Sequence variants of a minibinder against a PTS system IIA component

The target is the PTS system IIA component, Glc family (TC 4.A.1), from Sharpea.

Target sequence: MFHLFNRKKEDLIVAPFDGEMFSITKVNDPVFAQKMMGDGIALKSTKDKLTVCAPATGQLEVLFNTGHAFGIALESGVKVLVHIGLDTVNAQGDGFKVLNKKQGDFVKALDPIVEVDLVKLSKDYDTTVMVVVTEAAGKQITFKKPMHVALGDSLIQ

Starting binder sequence: GYLTPEEKEALIFELFARFRREFPGVDSDDTEQAKAMFRHVVNAAGPLTREEFVHMFEHVTRTFLL

All structures and effects on binding described here are predicted by computation, and none has been measured.

The first candidate carries the binder mutation F64I, and predicted affinity decreases sharply. In the starting design, this phenylalanine on helix 3 lies against target M37, F64, A69, L81 and H83. With isoleucine, no reliable binding pose emerges, suggesting that a shorter, branched side chain cannot fill the site. The starting design remains the template, the best design so far, on which each new candidate is built.

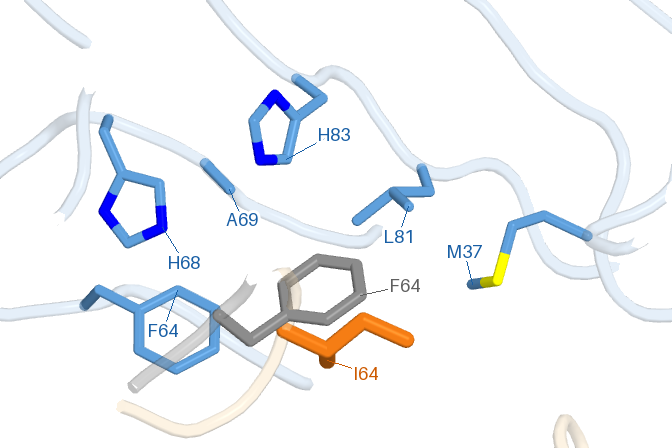
F64I near target M37, F64, L81 and H83, with the old side chain gray, the new one orange and target residues blue. Each close-up shows one of several predicted models, with close polar atoms joined by dashes; the text follows the consensus of the predictions, so the two can differ.

M56Y, also on helix 3, is predicted to stabilize the complex greatly. Methionine touches only target M36, whereas tyrosine reaches both M36 and M37, plausibly because a broad ring pairs well with flexible methionine side chains. The whole pose also shifts: binder A36 and M37 meet target V62 and L81, respectively, and binder Q33 replaces D27 and D30 in hydrogen bonding to target N65. The gain may therefore extend beyond the ring itself. This candidate becomes the template.

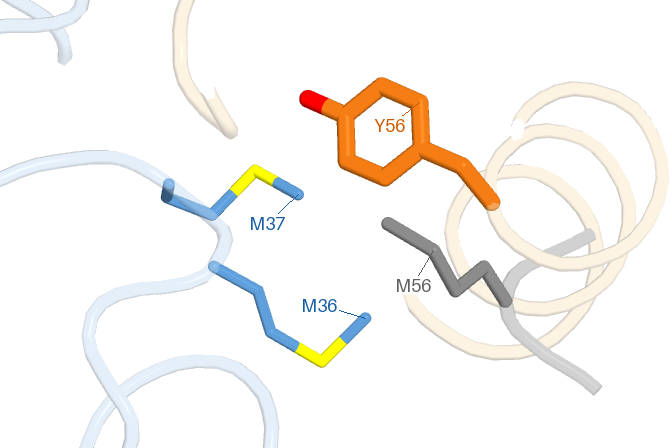
M56Y beside target M36 and M37.

F64Y is computed to be strongly unfavorable. In the new template, binder F64 contacts target F32, M37 and H83, while its backbone hydrogen bonds to target H68. The tyrosine variant cannot be placed with confidence. Since it adds only a hydroxyl, the likely problem is crowding or burial of a polar group in a largely nonpolar site.

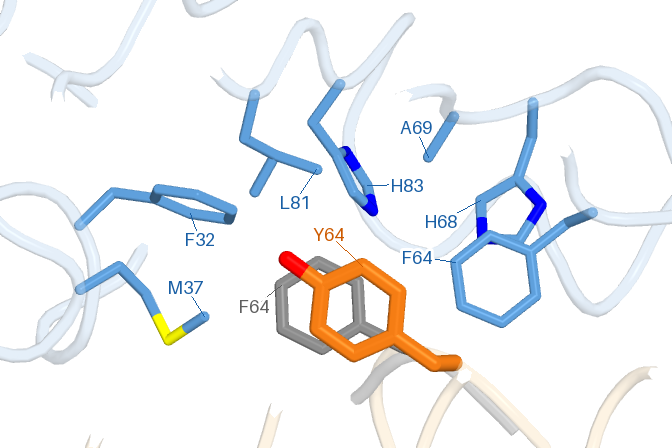
F64Y among target F32, M37, H68 and H83.

With L65W, predicted affinity decreases steeply. The binder's leucine rests against target F64, and with tryptophan there is no dependable model of the complex. The large indole may simply be too bulky here, and the template keeps its leucine.

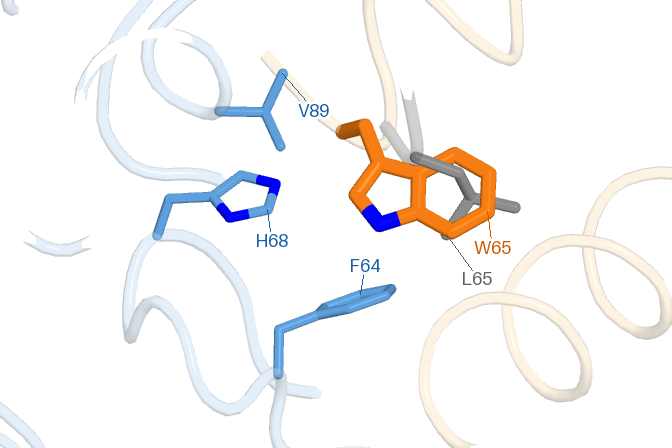
L65W with target F64, H68 and V89.

F64P is predicted to destabilize the complex severely. Proline removes the ring that meets target F32, M37 and H83, and no credible pose is found. It also lacks the amide hydrogen used in helical hydrogen bonds, so it may distort the stretch of backbone that engages target H68. Phenylalanine stays.

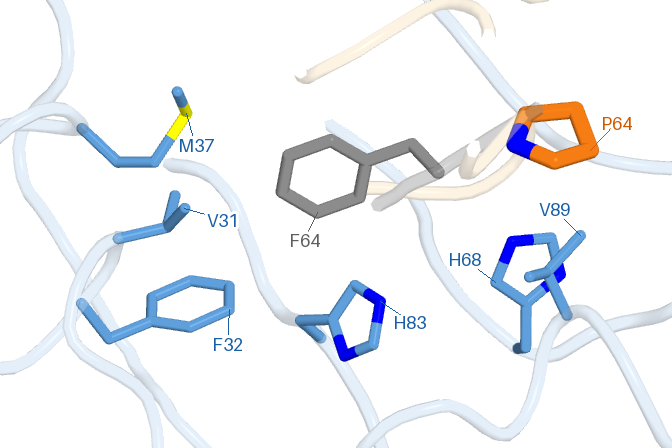
F64P laid onto the earlier design's pose, near target F32, M37, H68 and H83.

On helix 2, E32Y brings a large decrease in predicted affinity. The glutamate only grazes target Q103, and the tyrosine has no consistent partner. Nearby, binder D30 regains its contacts with target F64 and N65, while binder A36 leaves target V62 and the backbone of binder R39 loses its hydrogen bond to target K79. These mixed changes do not readily explain so large a loss. The mutation is dropped.

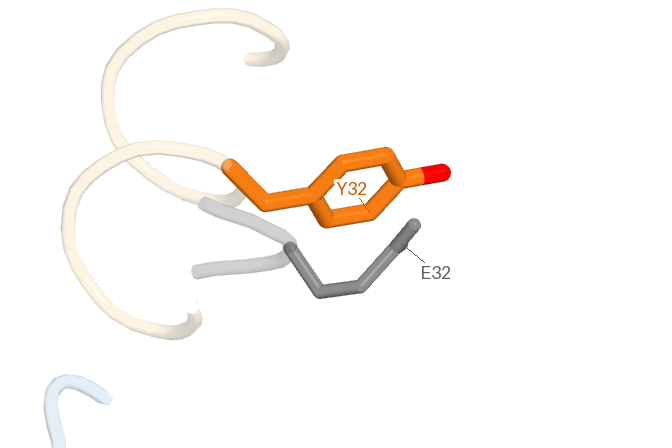
E32Y, with no target residue close enough to be drawn.

The pair A44G+F64L is computed to be unfavorable. Glycine exchanges the alanine's packing against target M37 and T134 for a hydrogen bond between its backbone and that of T134. Leucine preserves the backbone bond to target H68 but loses the ring's contacts with target F32, M37 and H83. Both mutations give up packing, so neither can be blamed alone, and neither is kept.

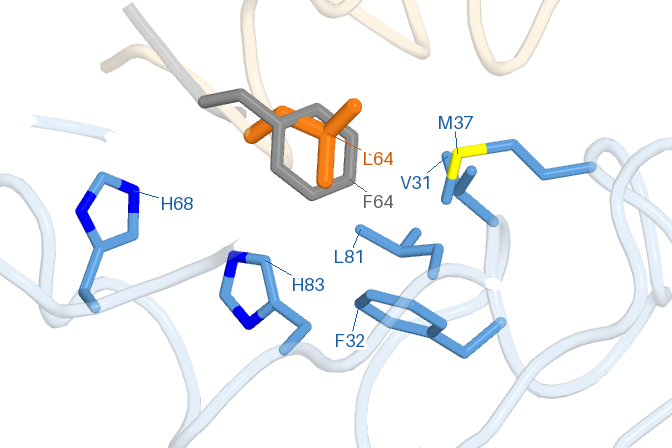
F64L among target F32, M37, H68 and H83.

Predicted affinity increases with H40T, on helix 2. The histidine hydrogen bonds to target E61, T134 and the backbone of V80, and presses against a broad patch including V62, K79 and L81. Threonine simply hydrogen bonds to target K79 and rests on T134. Meanwhile, binder D27 and D30 recover their hydrogen bonds to target N65, as binder Q33 loses its own. The smaller residue may let the helix settle more comfortably, so a long list of contacts need not mean a good fit. T40 enters the template.

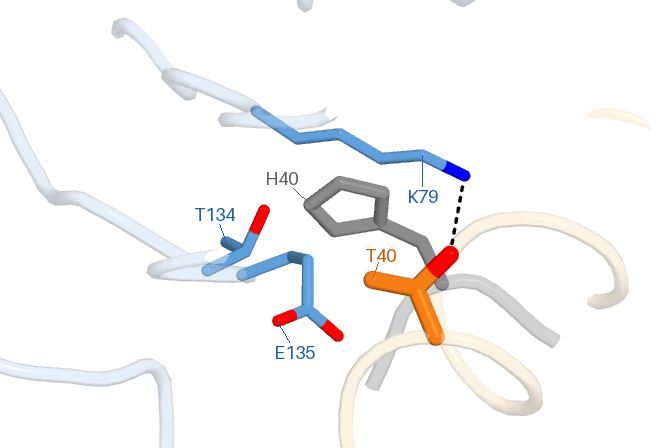
H40T near target K79, T134 and E135, with the old binder laid onto the new pose.

The binder mutation M37L is computed to be favorable. The methionine contacts the target's own M37, and leucine keeps that contact while adding target L81. Its branched, less flexible side chain probably fits this nonpolar patch with less loss of conformational freedom. L37 is carried forward.

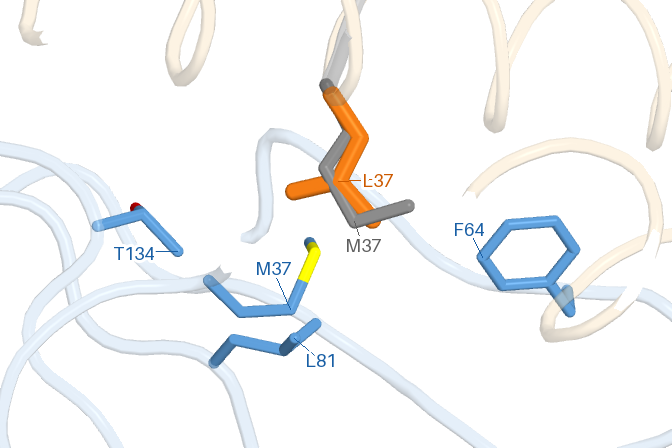
M37L facing target M37, F64, L81 and T134.

Q33M+A36I is predicted to stabilize the complex. Methionine retains the glutamine's packing on target V62, L63 and F64 and adds Q103, but gives up a hydrogen bond to the L63 backbone. Isoleucine reaches target E61 and V62, where alanine has no lasting contact. Wider coverage of this target strand is a plausible cause, though this candidate alone cannot separate the two mutations. Both join the template.

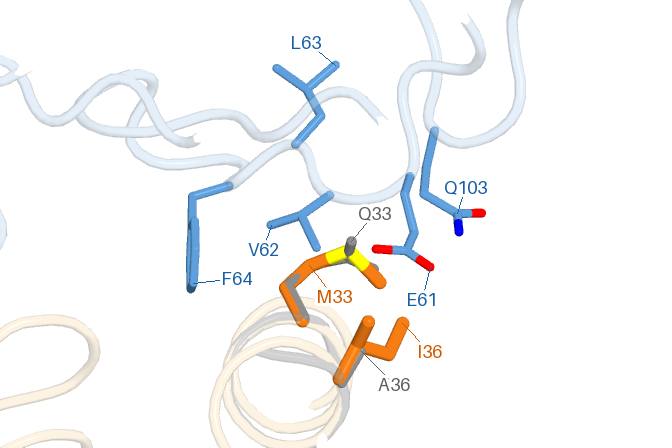
Q33M+A36I along target E61, V62, L63, F64 and Q103.

D30V decreases predicted affinity. The aspartate lies against target F64 and N65 and hydrogen bonds to the N65 backbone, whereas valine keeps only the F64 contact. Farther away, binder T63 loses touch with target H83. The target loop around N65 seems to prefer a hydrogen bond acceptor, which valine cannot supply, and D30 is retained.

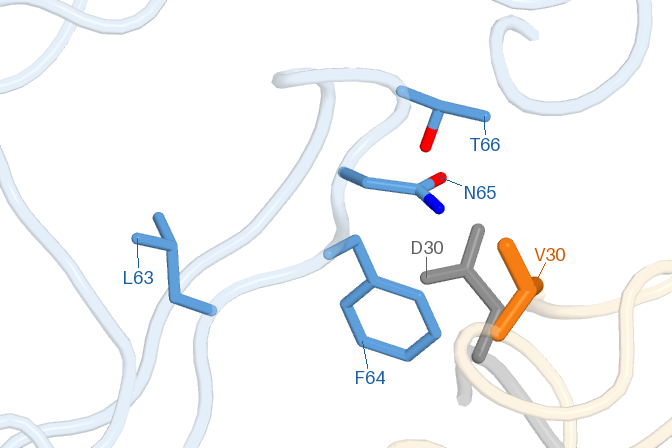
D30V beside target F64, N65 and T66.

V41A leaves predicted affinity about the same. Valine touches target M37 and T134, and alanine still reaches M37. The T134 contact from this position appears dispensable, but with no gain the template keeps valine.

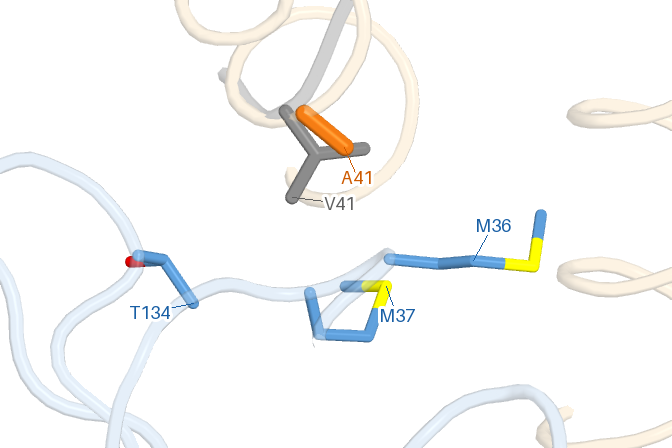
V41A with target M36, M37 and T134.

L37F is predicted to destabilize the complex. In the current template the leucine contacts target L81, and phenylalanine extends to target M37 and T134 as well. However, binder V41 loses its contact with target T134, and binder F64 loses target M37. The larger ring seems to win its contacts at its neighbors' expense, so leucine stays.

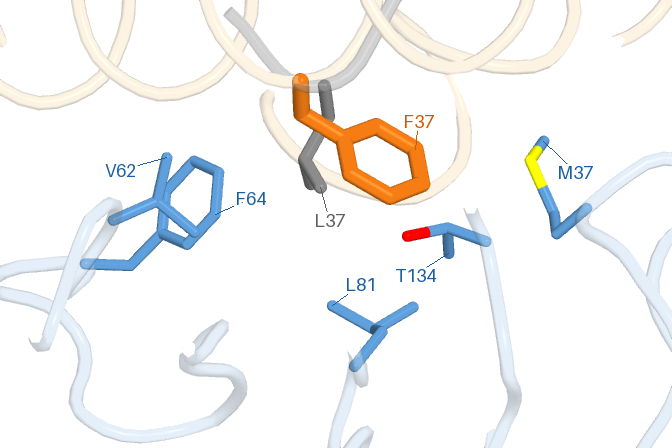
L37F among target M37, L81 and T134.

For D30L+L65H, the computed effect is strongly unfavorable. Leucine at position 30 touches target F64 and T66 but forfeits the hydrogen bond to the N65 backbone. Histidine settles against target V89, where the original leucine only brushes F64 and V89, and binder A34 parts from target F64. The missing hydrogen bond echoes D30V, although the histidine could also contribute. The template is unchanged.

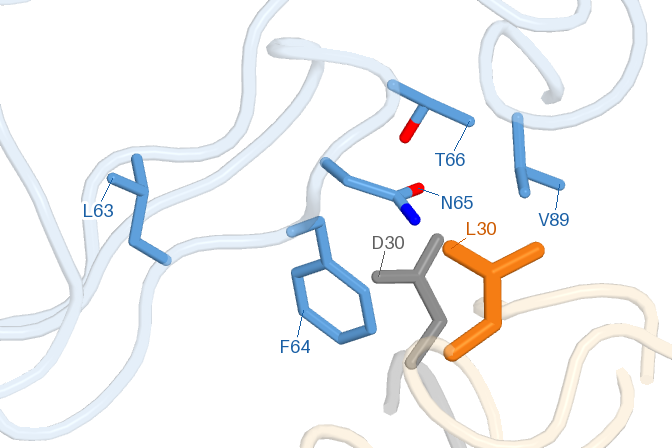
D30L near target F64, N65 and T66.

Y56L is computed to be roughly neutral. Tyrosine now packs against target M36 and hydrogen bonds to its backbone, and leucine preserves only the packing. Neither the hydroxyl nor the ring therefore seems essential in this template, even though tyrosine far outperforms methionine in the starting design. Y56 remains.

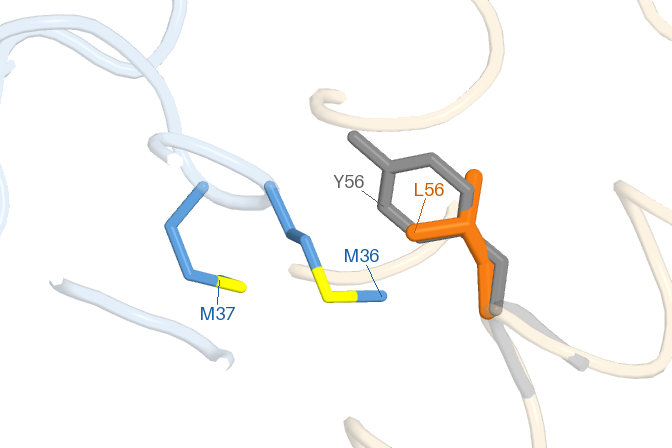
Y56L beside target M36 and M37.

Predicted affinity hardly changes with R62Q, on helix 3. Arginine forms a salt bridge with target D87, while glutamine merely skims target V89. The bridge may be worth little because both charges must shed water to pair. The template retains arginine.

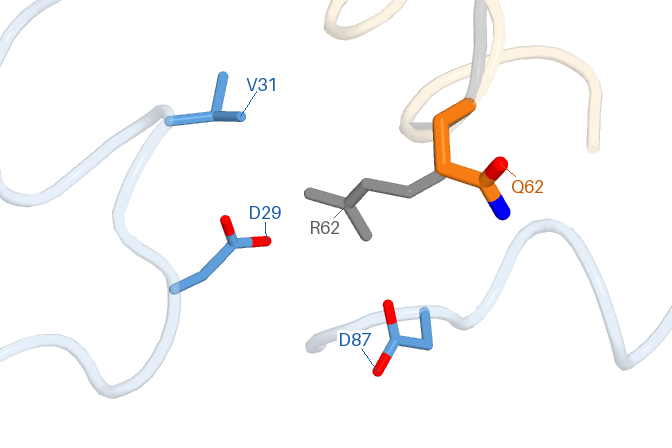
R62Q with target D29, V31 and D87.

I36N+H59L is computed to be unfavorable. Asparagine loses the isoleucine's hold on target E61 and V62, whereas leucine at position 59 meets target V31 and M36 just as histidine does. The contacts point toward position 36, but the two effects are not isolated. Neither mutation is adopted.

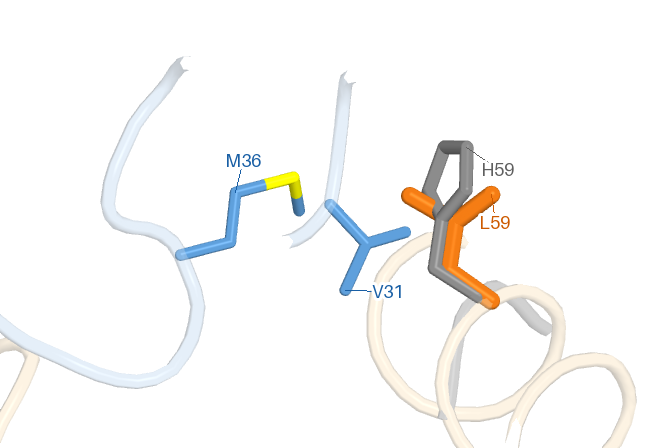
H59L against target V31 and M36.

The reversion M33Q has little effect on predicted affinity. Glutamine still lies along target V62, L63 and F64, trading the Q103 contact for a hydrogen bond to the L63 backbone. Because this candidate keeps I36 and matches the template, A36I probably accounts for most of the gain from Q33M+A36I. M33 stays in place.

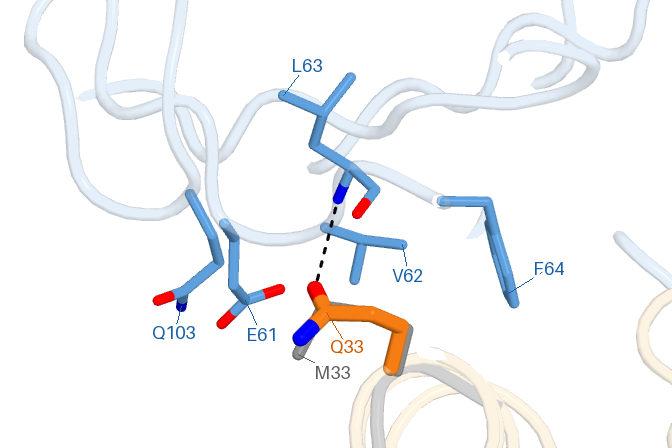
M33Q along target V62, L63, F64 and Q103.

T63L is predicted to leave the stability of the complex essentially unchanged. Threonine contacts target F32 and H83. Leucine keeps F32, exchanges H83 for target V31 and M37, and hydrogen bonds through its backbone to target H68. The gains and losses appear to balance, and threonine is kept.

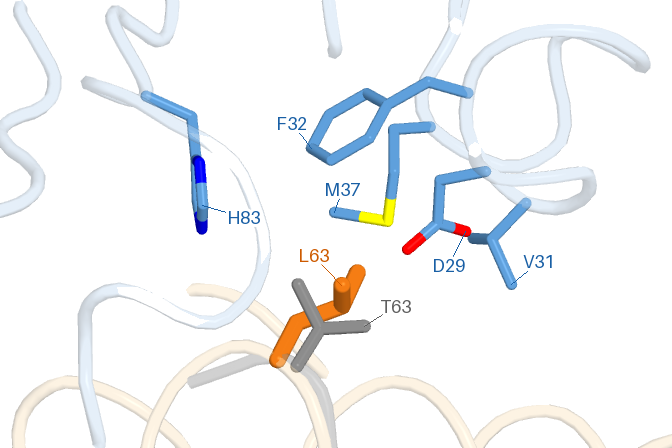
T63L among target V31, F32, M37 and H83.

The best design overall is the template carrying Q33M+A36I+M37L+H40T+M56Y. Its interface is modelled with confidence, and its predicted affinity is far higher than that of the starting design.

Final binder sequence: GYLTPEEKEALIFELFARFRREFPGVDSDDTEMAKILFRTVVNAAGPLTREEFVHYFEHVTRTFLL

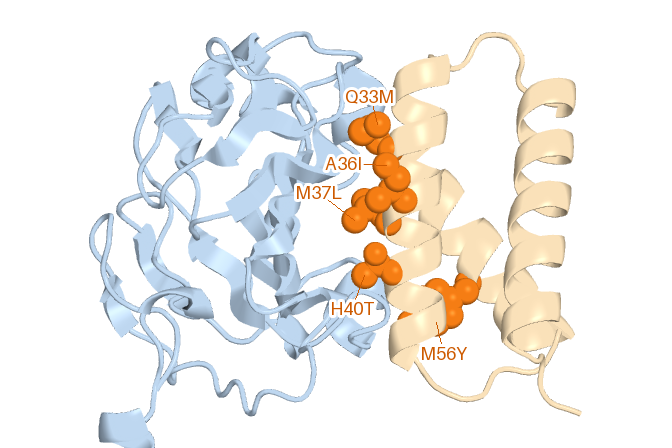
The whole final complex, with the target pale blue, the binder pale orange and the side chains that differ from the start as orange spheres.

Against this target, the predictions favor closely fitted nonpolar side chains on binder helices 2 and 3, supported by a few hydrogen bonds. On helix 3, they favor phenylalanine at position 64, seated among target M37, F64, A69, L81 and H83, and tyrosine or leucine at position 56 against target M36. On helix 2, they favor isoleucine at position 36 over target E61 and V62, and leucine at position 37 on target L81. The preferred polar residues are aspartate at position 30, bonding to the backbone of target N65, and a compact threonine at position 40, bonding to target K79.

Binder positions 33, 41, 62 and 63 are more forgiving, accepting glutamine, alanine, glutamine and leucine, respectively, as single mutations. The predictions argue against isoleucine, tyrosine or proline at position 64, tryptophan at 65, phenylalanine at 37 and valine at 30, and also against tyrosine at 32, for reasons the contacts leave unclear. Overall, they favor a side chain that fits its site and leaves room for its neighbors over one that merely touches more of the target.